The target is a HEPN domain-containing protein from an unclassified Sulfolobus.

Target sequence: MDPSLLKDRAKQLLDVLFVDAQKMSYDTAIVLISEALYLYLCSLLSELDINNPWSYNFQQIFKVLSEKIMDKKFHKIVDENLDKVRLLDKVRFENMQLIRVNNKILYEIYNFSRLVIDYLSSYKNLEYVLEN

Starting minibinder: MAEKLKKLADLMKQSPGNPAYPAKKNLYQIFVAAGGTKASDTEKKILTILVDVAKQFMTKEQAEEIEKVLKEILAD

A model of the two together, with the target as the first chain:
């Protein structure tokens, strides 16, 4: 398993969704966004030698990352978007039939996911993660 | 198309530690429920990405088999 390749594929998936999400149902789009983010985050946790990161849910992943990353900018991103972290867990791990996905929710989840990945893929921010 | 997507999903299940497993269940249900006979260009791009991911958790033999099914889908 090559975490670098998996992270690249997660970014590619988000790139496809940026262009084409309007050509699919909101339910399909949000499932794919959640897949891309989960893939990226678990691959990053694997690079950090976290045991069996694929058993974690989104809330657990962000807790681990917030413990390892001391940057207040990252903590603010997470703290301001806890509702989106919970929604991602509902999409991926729970029964999403009770979630009414509209264009606003889809846009917010995409932007949060992209913001997180952009933060974590920056060389400067990666130094904070690797120091722990 | 539904049959080929089912075969893709089945091949992914042969590697139970595969991180795409929960997501492929949702995608399989969504694509099959839509009743499409032919994958769109967008769907083909997405399936290619998901197969590339799945191959990272498979044996060489499993990876060759799923690639063959993907090629059949892409040829439609």
């Amino acid at each position: 398993m090559d975490p670098s390749l998996l992270k690249d594929r997660a970014k590619q998936l988000l790139d496809v969704l940026f262009v084409d999400a309007q050509k699919m149902s909101y339910d399909t789009a949000i499932v794919l966004i959640s897949e891309a983010l989960y893939l990226y985050l678990c691959s990053l946790l694997s690079e950090l030698d976290i045991n069996n990161p694929w058993s974690y849910n989104f809330q657990q992943i962000f807790k681990v990352l917030s413990e390892k990353i001391m940057d207040k900018k990252f903590h603010k991103i997470v703290d301001e978007n806890l509702d989106k972290v919970r929604l991602l867990d509902k999409v991926r791990f729970e029964n999403m039939q009770l979630i009414r996905v509209n264009n606003k929710i889809l846009y917010e989840i995409y932007n949060f996911s992209r913001l997180v990945i952009d933060y974590l893929s920056s060389y400067k921010n990666l130094e904070y993660v690797l120091e722990n | 198309m539904a049959e080929k997507l089912k075969k893709l999903a089945d091949l992914m299940k042969q590697s139970p530690g595969n991180p795409a497993y929960p997501a492929k269940k949702n995608l399989y249900q969504i694509f099959v429920a839509a009743g499409g006979t032919k994958a769109s260009d967008t769907e083909k791009k997405i399936l290619t990405i998901l197969v590339d991911v799945a191959k990272q958790f498979m044996t060489k033999e499993q990876a060759e088999e799923i690639e063959k099914v993907l090629k059949e889908i892409l040829a439609d």

The structures, and every judgment of whether a swap strengthens, weakens or preserves binding, are computed rather than measured.

## Round 1: positions 26 and 52

Pairing p.Asn26Pro with p.Asp52Glu in the binder seems not to matter for predicted binding. In the binder's second helix, Asn26 rests against target Val31, while proline finds no lasting contact. In the third helix, Glu52 still lies along target Arg9 but lacks the salt bridge Asp52 makes. Neither lost interaction appears essential here, and the starting sequence remains the working design.

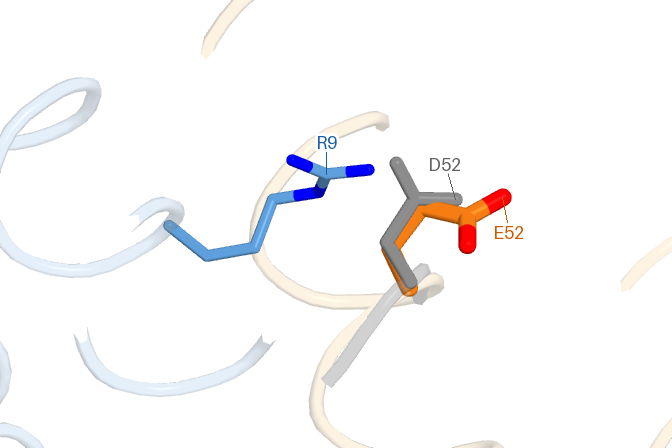
The p.Asp52Glu swap beside target Arg9, with the old side chain gray, the new one orange and the target blue. Dashes in these pictures mark polar contacts in a single prediction; the text goes by what most predictions agree on, which may be fewer bonds.

## Round 2: positions 30 and 57

Here's the takeaway for p.Ile30Pro with p.Phe57Gln: predicted binding deteriorates. Binder Phe57 nestles among target Met1, Leu6 and Trp54, whereas polar glutamine only grazes Met1 and Trp54. Binder Pro19 also loses its hold on target Trp54 and Arg92. Pro30 keeps isoleucine's contact with target Thr28, but proline lacks the backbone NH that helices rely on. Either swap could be responsible, and neither is kept.

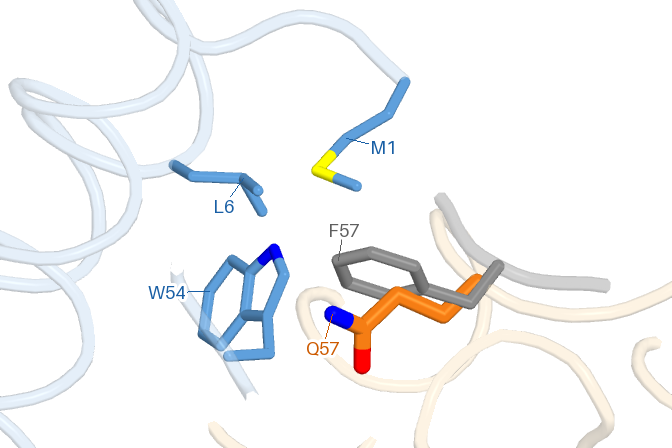
The p.Phe57Gln swap with target Met1, Leu6 and Trp54.

## Round 3: positions 19, 50 and 56

Swap in p.Pro19Ser, p.Leu50Met and p.Gln56Tyr, and the model gives a weaker binder. In a binder loop, Pro19 sits against target Trp54 and makes a backbone hydrogen bond to Arg92. Serine trades both for a hydrogen bond to the Trp54 backbone. Binder Tyr56 bonds to the target backbone at Met1 instead of Asp2 and leaves Leu5, while Met50 loses leucine's faint touch on target Glu35. The new hydrogen bonds may not repay the lost packing, and all three swaps are dropped.

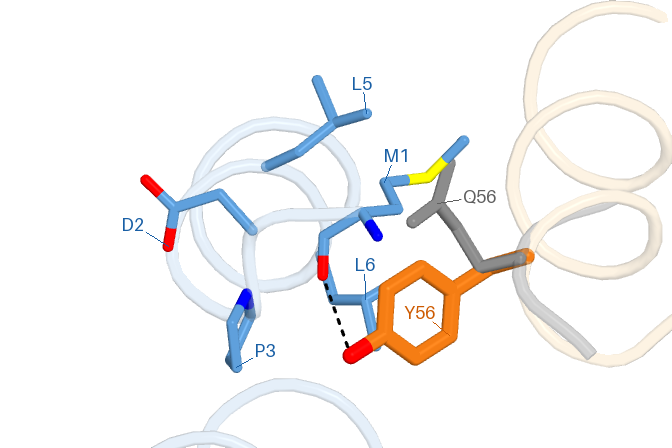
The p.Gln56Tyr swap with target Met1, Asp2, Leu5 and Leu6.

## Round 4: positions 27 and 53

So, the p.Leu27Lys and p.Val53Ala variant versus the working design: they are predicted to bind about the same. Binder position 27 exchanges a hydrophobic contact with target Leu32 for a salt bridge to Glu35. Binder Val53 touches target Leu6, Arg9 and Leu39, but the smaller alanine only brushes the leucines. A gain may offset a loss, or both positions may be tolerant. The working design stays.

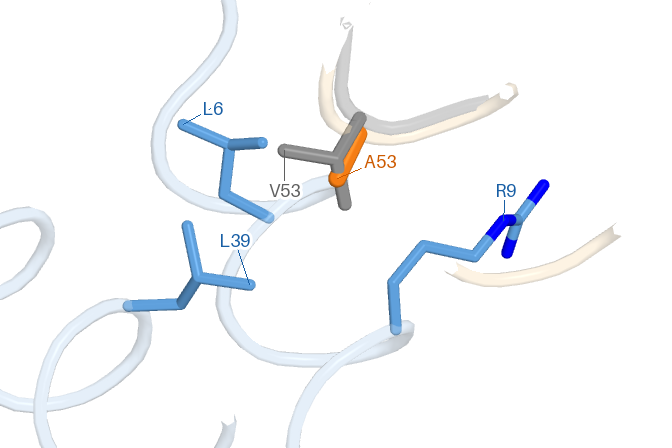
The p.Val53Ala swap with target Leu6, Arg9 and Leu39.

## Round 5: positions 23 and 50

If p.Ala23Val and p.Leu50Ser are introduced, the computed verdict is impaired binding. Binder Val23 meets target Glu35 as alanine does, and Ser50 gives up only a marginal contact with that glutamate, so the contacts explain little. Valine and serine both favor helices less than the residues they replace, which could contribute. Both are discarded.

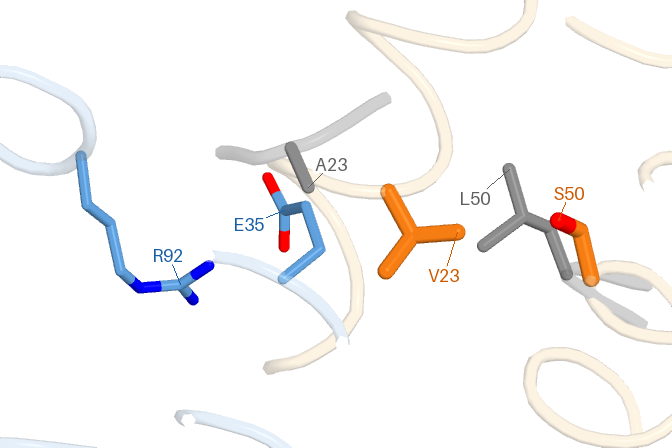
The p.Ala23Val and p.Leu50Ser swaps with target Glu35 and Arg92.

## Round 6: positions 19, 49 and 50

As for p.Pro19Gly, p.Ile49Val and p.Leu50Met, the binder ends up with worse predicted binding. Binder Gly19 scarcely reaches target Trp54, and the hydrogen bond to Arg92 disappears. Binder Ile49 spans target Arg9, Gln12 and Leu13, but valine, a carbon smaller, retains only Arg9. Binder Met50 merely skims target Leu13. Thinner packing and a more flexible loop are plausible causes, and the swaps are set aside.

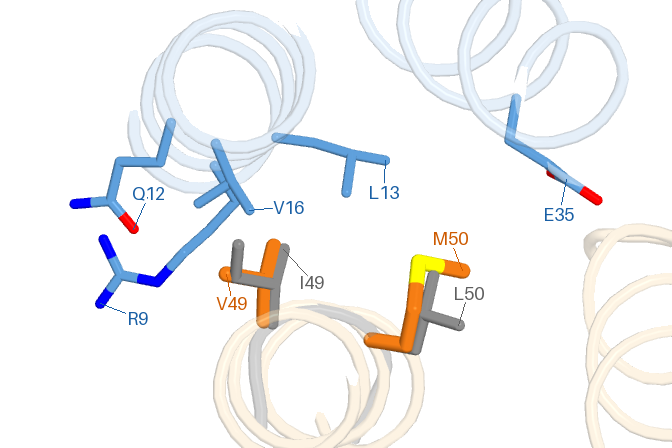
The p.Ile49Val and p.Leu50Met swaps with target Arg9, Gln12, Leu13 and Glu35.

## Round 7: positions 52 and 56

Combining p.Asp52Glu and p.Gln56Thr seems to make little difference to modelled binding. This time binder Glu52 preserves the salt bridge with target Arg9. The shorter Thr56 loses glutamine's hydrogen bond to the target Asp2 backbone and only grazes Met1, Leu5 and Leu6. Those contacts look dispensable, though new ones elsewhere, including a salt bridge from binder Lys45 to target Asp20, may compensate. The working design is unchanged.

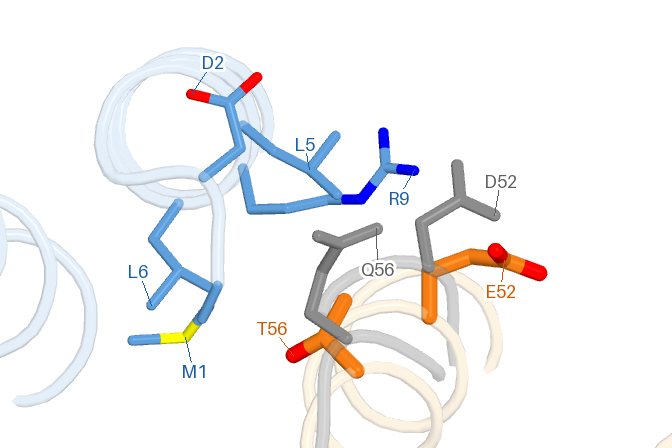
The p.Gln56Thr and p.Asp52Glu swaps with target Met1, Asp2, Leu5, Leu6 and Arg9.

## Round 8: positions 1 and 34

The takeaway for p.Met1Ser with p.Ala34Lys is that predicted binding improves. Neither binder position has a lasting target contact, before or after. Elsewhere, binder Pro19 gains target Leu39, Pro22 meets Arg92, and Asn26 hydrogen-bonds to the Val91 backbone, while binder Lys45 and Ile46 let go of target Val16 and Leu13, respectively. The effect is presumably indirect and cannot be assigned to either swap. Both enter the working design.

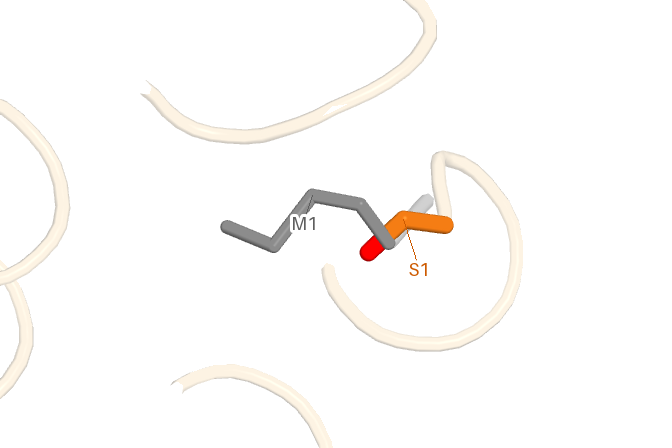
The p.Met1Ser swap, with no target residue close enough to draw.

## Round 9: positions 45, 50 and 57

Put in p.Lys45Glu, p.Leu50Lys and p.Phe57Trp, and the binder is expected to be weaker. Binder Lys45 now pairs with target Asp20, and reversing its charge removes that salt bridge, leaving glutamate against Val16. Binder Lys50 replaces leucine's packing against target Glu35 with a salt bridge, and Trp57 keeps phenylalanine's partners. The whole binder shifts, however, losing contact with target Val31 and between binder Pro19 and target Leu39. Charge reversal or the larger ring might drive this, and nothing is carried forward.

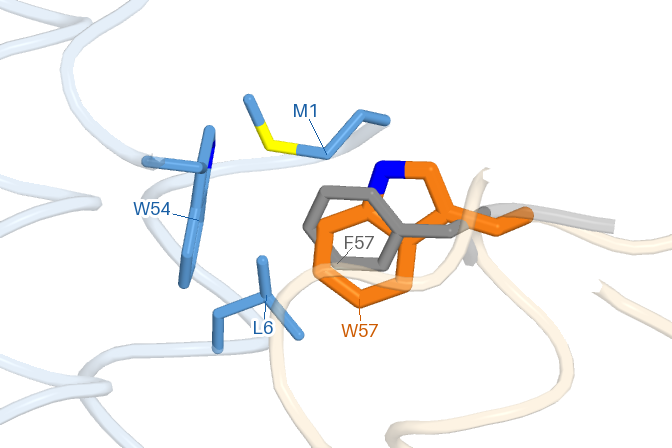
The p.Phe57Trp swap with target Met1, Leu6 and Trp54.

## Round 10: positions 12, 24 and 31

Set the p.Met12Phe, p.Lys24Met and p.Phe31Tyr variant against the working design, and the variant is predicted to bind tighter. These positions in the binder's first two helices make no lasting target contact in either form. Binder Lys45 regains target Val16, while Val53 and Gln56 leave target Leu6, and Gln56 loses its bond to Asp2. The contacts do not explain the gain, which might come from better packing within the binder. All three swaps join the working design.

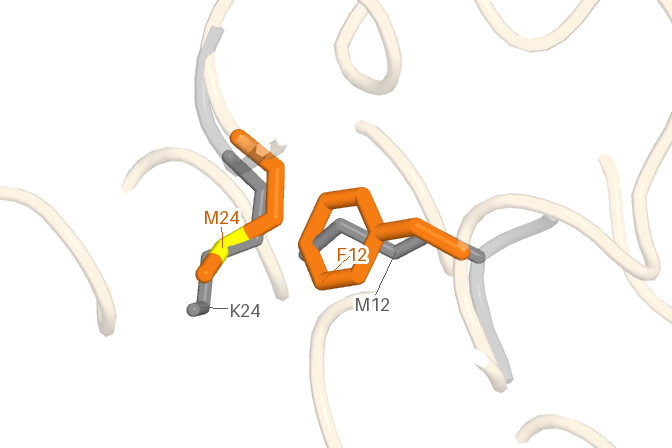
The p.Met12Phe and p.Lys24Met swaps, with no target residue near enough to show.

## Round 11: positions 7, 26 and 32

With p.Lys7Glu, p.Asn26Arg and p.Val32Ile introduced, the predicted verdict is no real change. Binder Asn26 now lies against target Val31 and Met96 and bonds to the Val91 backbone. The longer arginine keeps all this and adds a hydrogen bond to the target Glu94 backbone, to no evident benefit. Binder positions 7 and 32 stay off the interface. The swaps are not adopted.

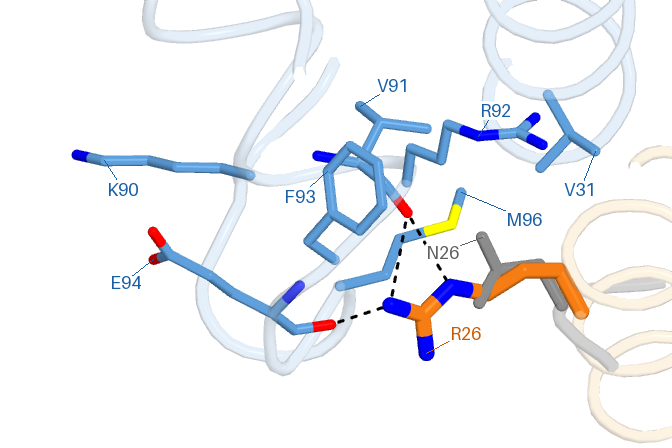
The p.Asn26Arg swap with target Val31, Val91, Glu94 and Met96.

## Round 12: positions 26 and 32

As for p.Asn26Arg with p.Val32Ile, the binder is modelled to bind about as well as before. Here binder Arg26 keeps target Val31 and bonds to the Glu94 backbone, but loses asparagine's links to Met96 and Val91. Binder Ile32 again has no target partner. Position 26 appears to accept different arrangements, and the working design stands.

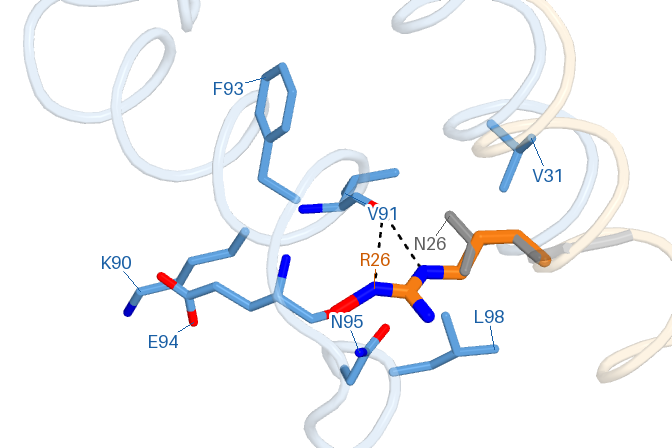
The p.Asn26Arg swap with target Val31, Val91 and Glu94.

## Round 13: positions 7 and 26

Together, p.Lys7Glu and p.Asn26Arg seem to have no bearing on computed binding. Binder Arg26 retains asparagine's partners and adds the target Glu94 backbone, as in round 11, while Glu7 remains off the interface. An extra hydrogen bond need not help, since polar groups must give up water to form it. Neither swap is retained.

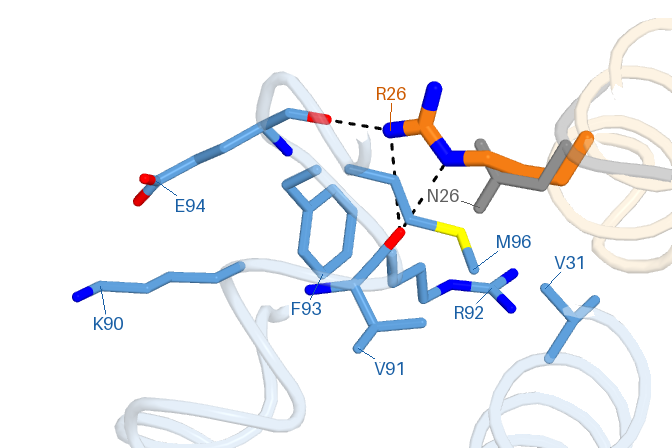
The p.Asn26Arg swap among target Val31, Val91, Glu94 and Met96.

## Round 14: positions 7 and 39

Here's the takeaway for p.Lys7Glu with p.Ala39Val: predicted binding holds steady. Neither the first-helix position nor the loop position engages the target, before or after. Binder Val53 recovers its contact with target Leu6, with no apparent payoff. The working design carries on as it is.

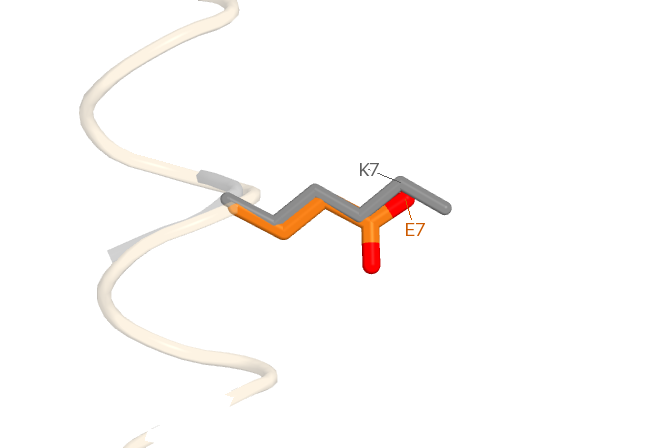
The p.Lys7Glu swap, too far from the target for any of its residues to appear.

## Round 15: positions 23 and 26

Swap in p.Ala23Ile and p.Asn26Arg, and the prediction is a far weaker binder. Binder Ala23 fits against target Glu35, yet the larger isoleucine hardly touches it. Binder Arg26 keeps only target Val31 and comes close to the like-charged Arg92. Binder Pro19 loses target Tyr38 and Leu39, and Pro22 loses Arg92. Since Arg26 is tolerated in other rounds, suspicion falls on Ile23, alone or in this pairing: its bulk may push this region out of place. Both swaps are rejected.

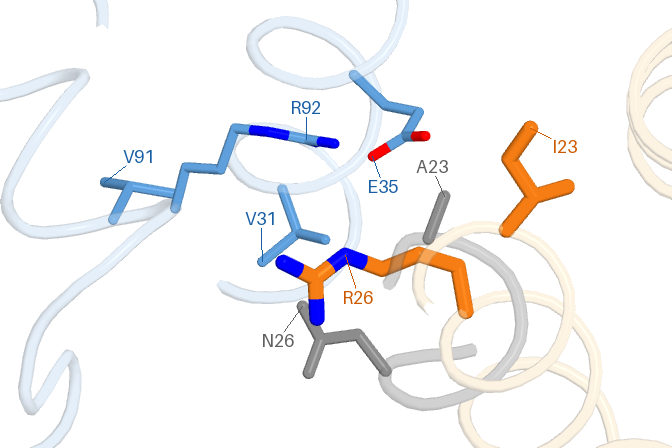
The p.Asn26Arg and p.Ala23Ile swaps with target Val31, Glu35, Val91 and Arg92, the old binder laid onto the new pose.

## Round 16: positions 49, 50 and 57

So, p.Ile49Val, p.Leu50Arg and p.Phe57Met versus the working design: the variant is expected to bind much more weakly. Binder Val49 loses target Gln12, and Pro19 loses target Leu39. Binder Arg50 adds a salt bridge to leucine's contact with target Glu35, while Met57 still meets target Met1 and Trp54, though without an aromatic ring. These modest changes do not fully explain so large a drop. The working design stays.

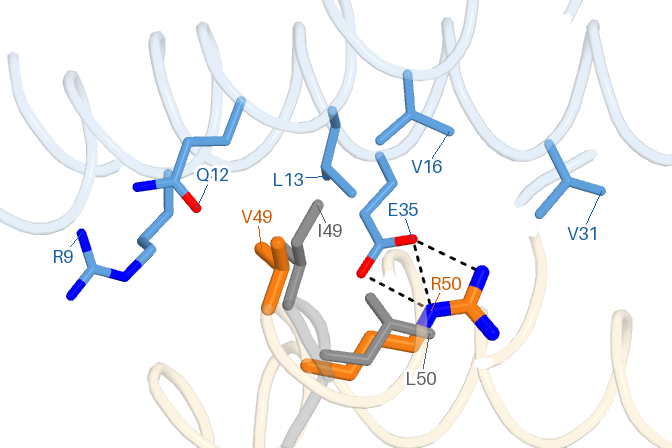
The p.Ile49Val and p.Leu50Arg swaps with target Arg9, Gln12, Leu13 and Glu35.

## Round 17: positions 19, 52 and 57

If p.Pro19Val, p.Asp52Met and p.Phe57Tyr go in, the modelled verdict is impairment. Binder Val19 keeps proline's contacts with target Tyr38, Leu39, Trp54 and Arg92, and Tyr57 keeps target Met1 and Trp54. Uncharged Met52 forfeits the salt bridge to target Arg9, but round 1 tolerates losing that bridge. A looser loop or a poorly accommodated tyrosine hydroxyl may therefore matter too. None of the swaps is kept.

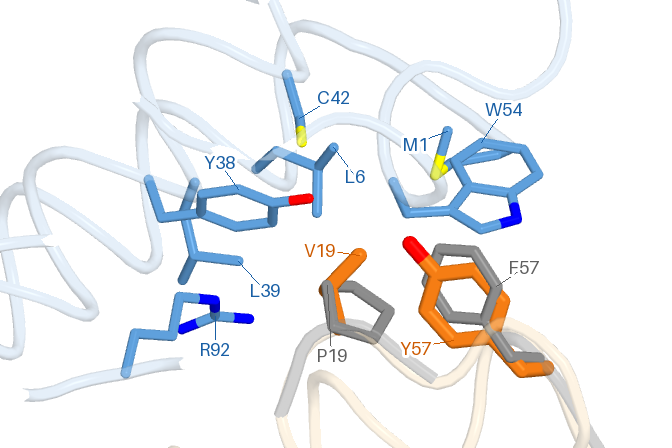
The p.Pro19Val and p.Phe57Tyr swaps with target Met1, Tyr38, Leu39, Trp54 and Arg92.

## Round 18: positions 4 and 26

As for p.Lys4Leu with p.Asn26Arg, predicted binding ends up about where it was. Binder position 4 has no lasting target contact either way. Binder Arg26 keeps target Val31 but gives up Met96 and the bond to Val91, again suggesting a forgiving position. The working design is unchanged.

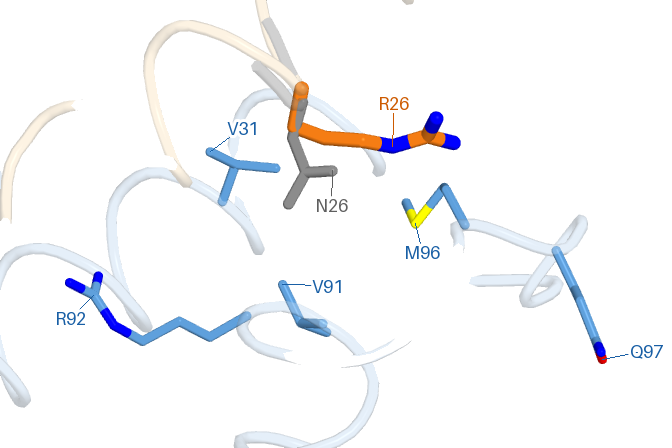
The p.Asn26Arg swap with target Val31, Val91, Arg92 and Met96.

## What the predictions favor

The best design is the one from round 10, carrying p.Met1Ser, p.Met12Phe, p.Lys24Met, p.Phe31Tyr and p.Ala34Lys. It is predicted to bind far better than the start, with a confidently modelled interface, although none of these residues steadily touches the target.

Final sequence: SAEKLKKLADLFKQSPGNPAYPAMKNLYQIYVAKGGTKASDTEKKILTILVDVAKQFMTKEQAEEIEKVLKEILAD

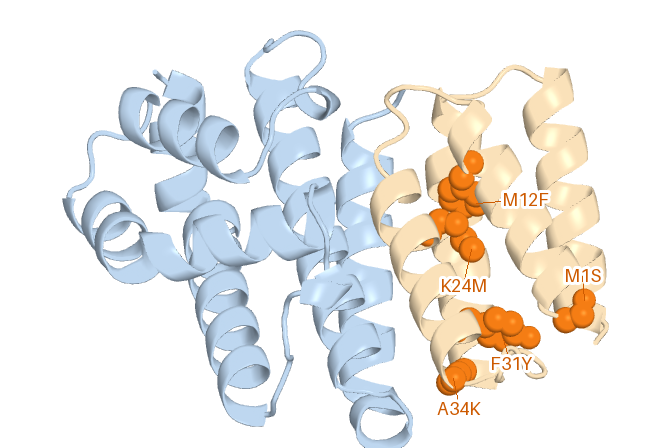
The final complex, with the target pale blue, the binder pale orange and side chains that differ from the start as orange spheres.

The predictions favor rigid Pro19 against target Tyr38, Leu39 and Trp54, aromatic Phe57 beside target Met1 and Trp54, and small Ala23 at target Glu35. Along the binder's third helix, they favor hydrophobic Ile49 across target Arg9, Gln12 and Leu13, and Leu50 by Glu35. Every variant altering one of these positions fares worse, though always with other swaps present, so individual blame is uncertain.

Binder Ile46 against target Val16 and Leu32, Ile30 against Asp27 and Met96, and Thr42 and positively charged Lys45 at Asp20 also support the modelled interface. Binder position 26 is permissive, and position 52 accepts either acidic residue opposite target Arg9.

The models argue against bulk at binder position 23, and against trading hydrophobic packing for new polar contacts at positions 19 and 50. They favor preserving the contact surface while exploring the residues that lie away from it.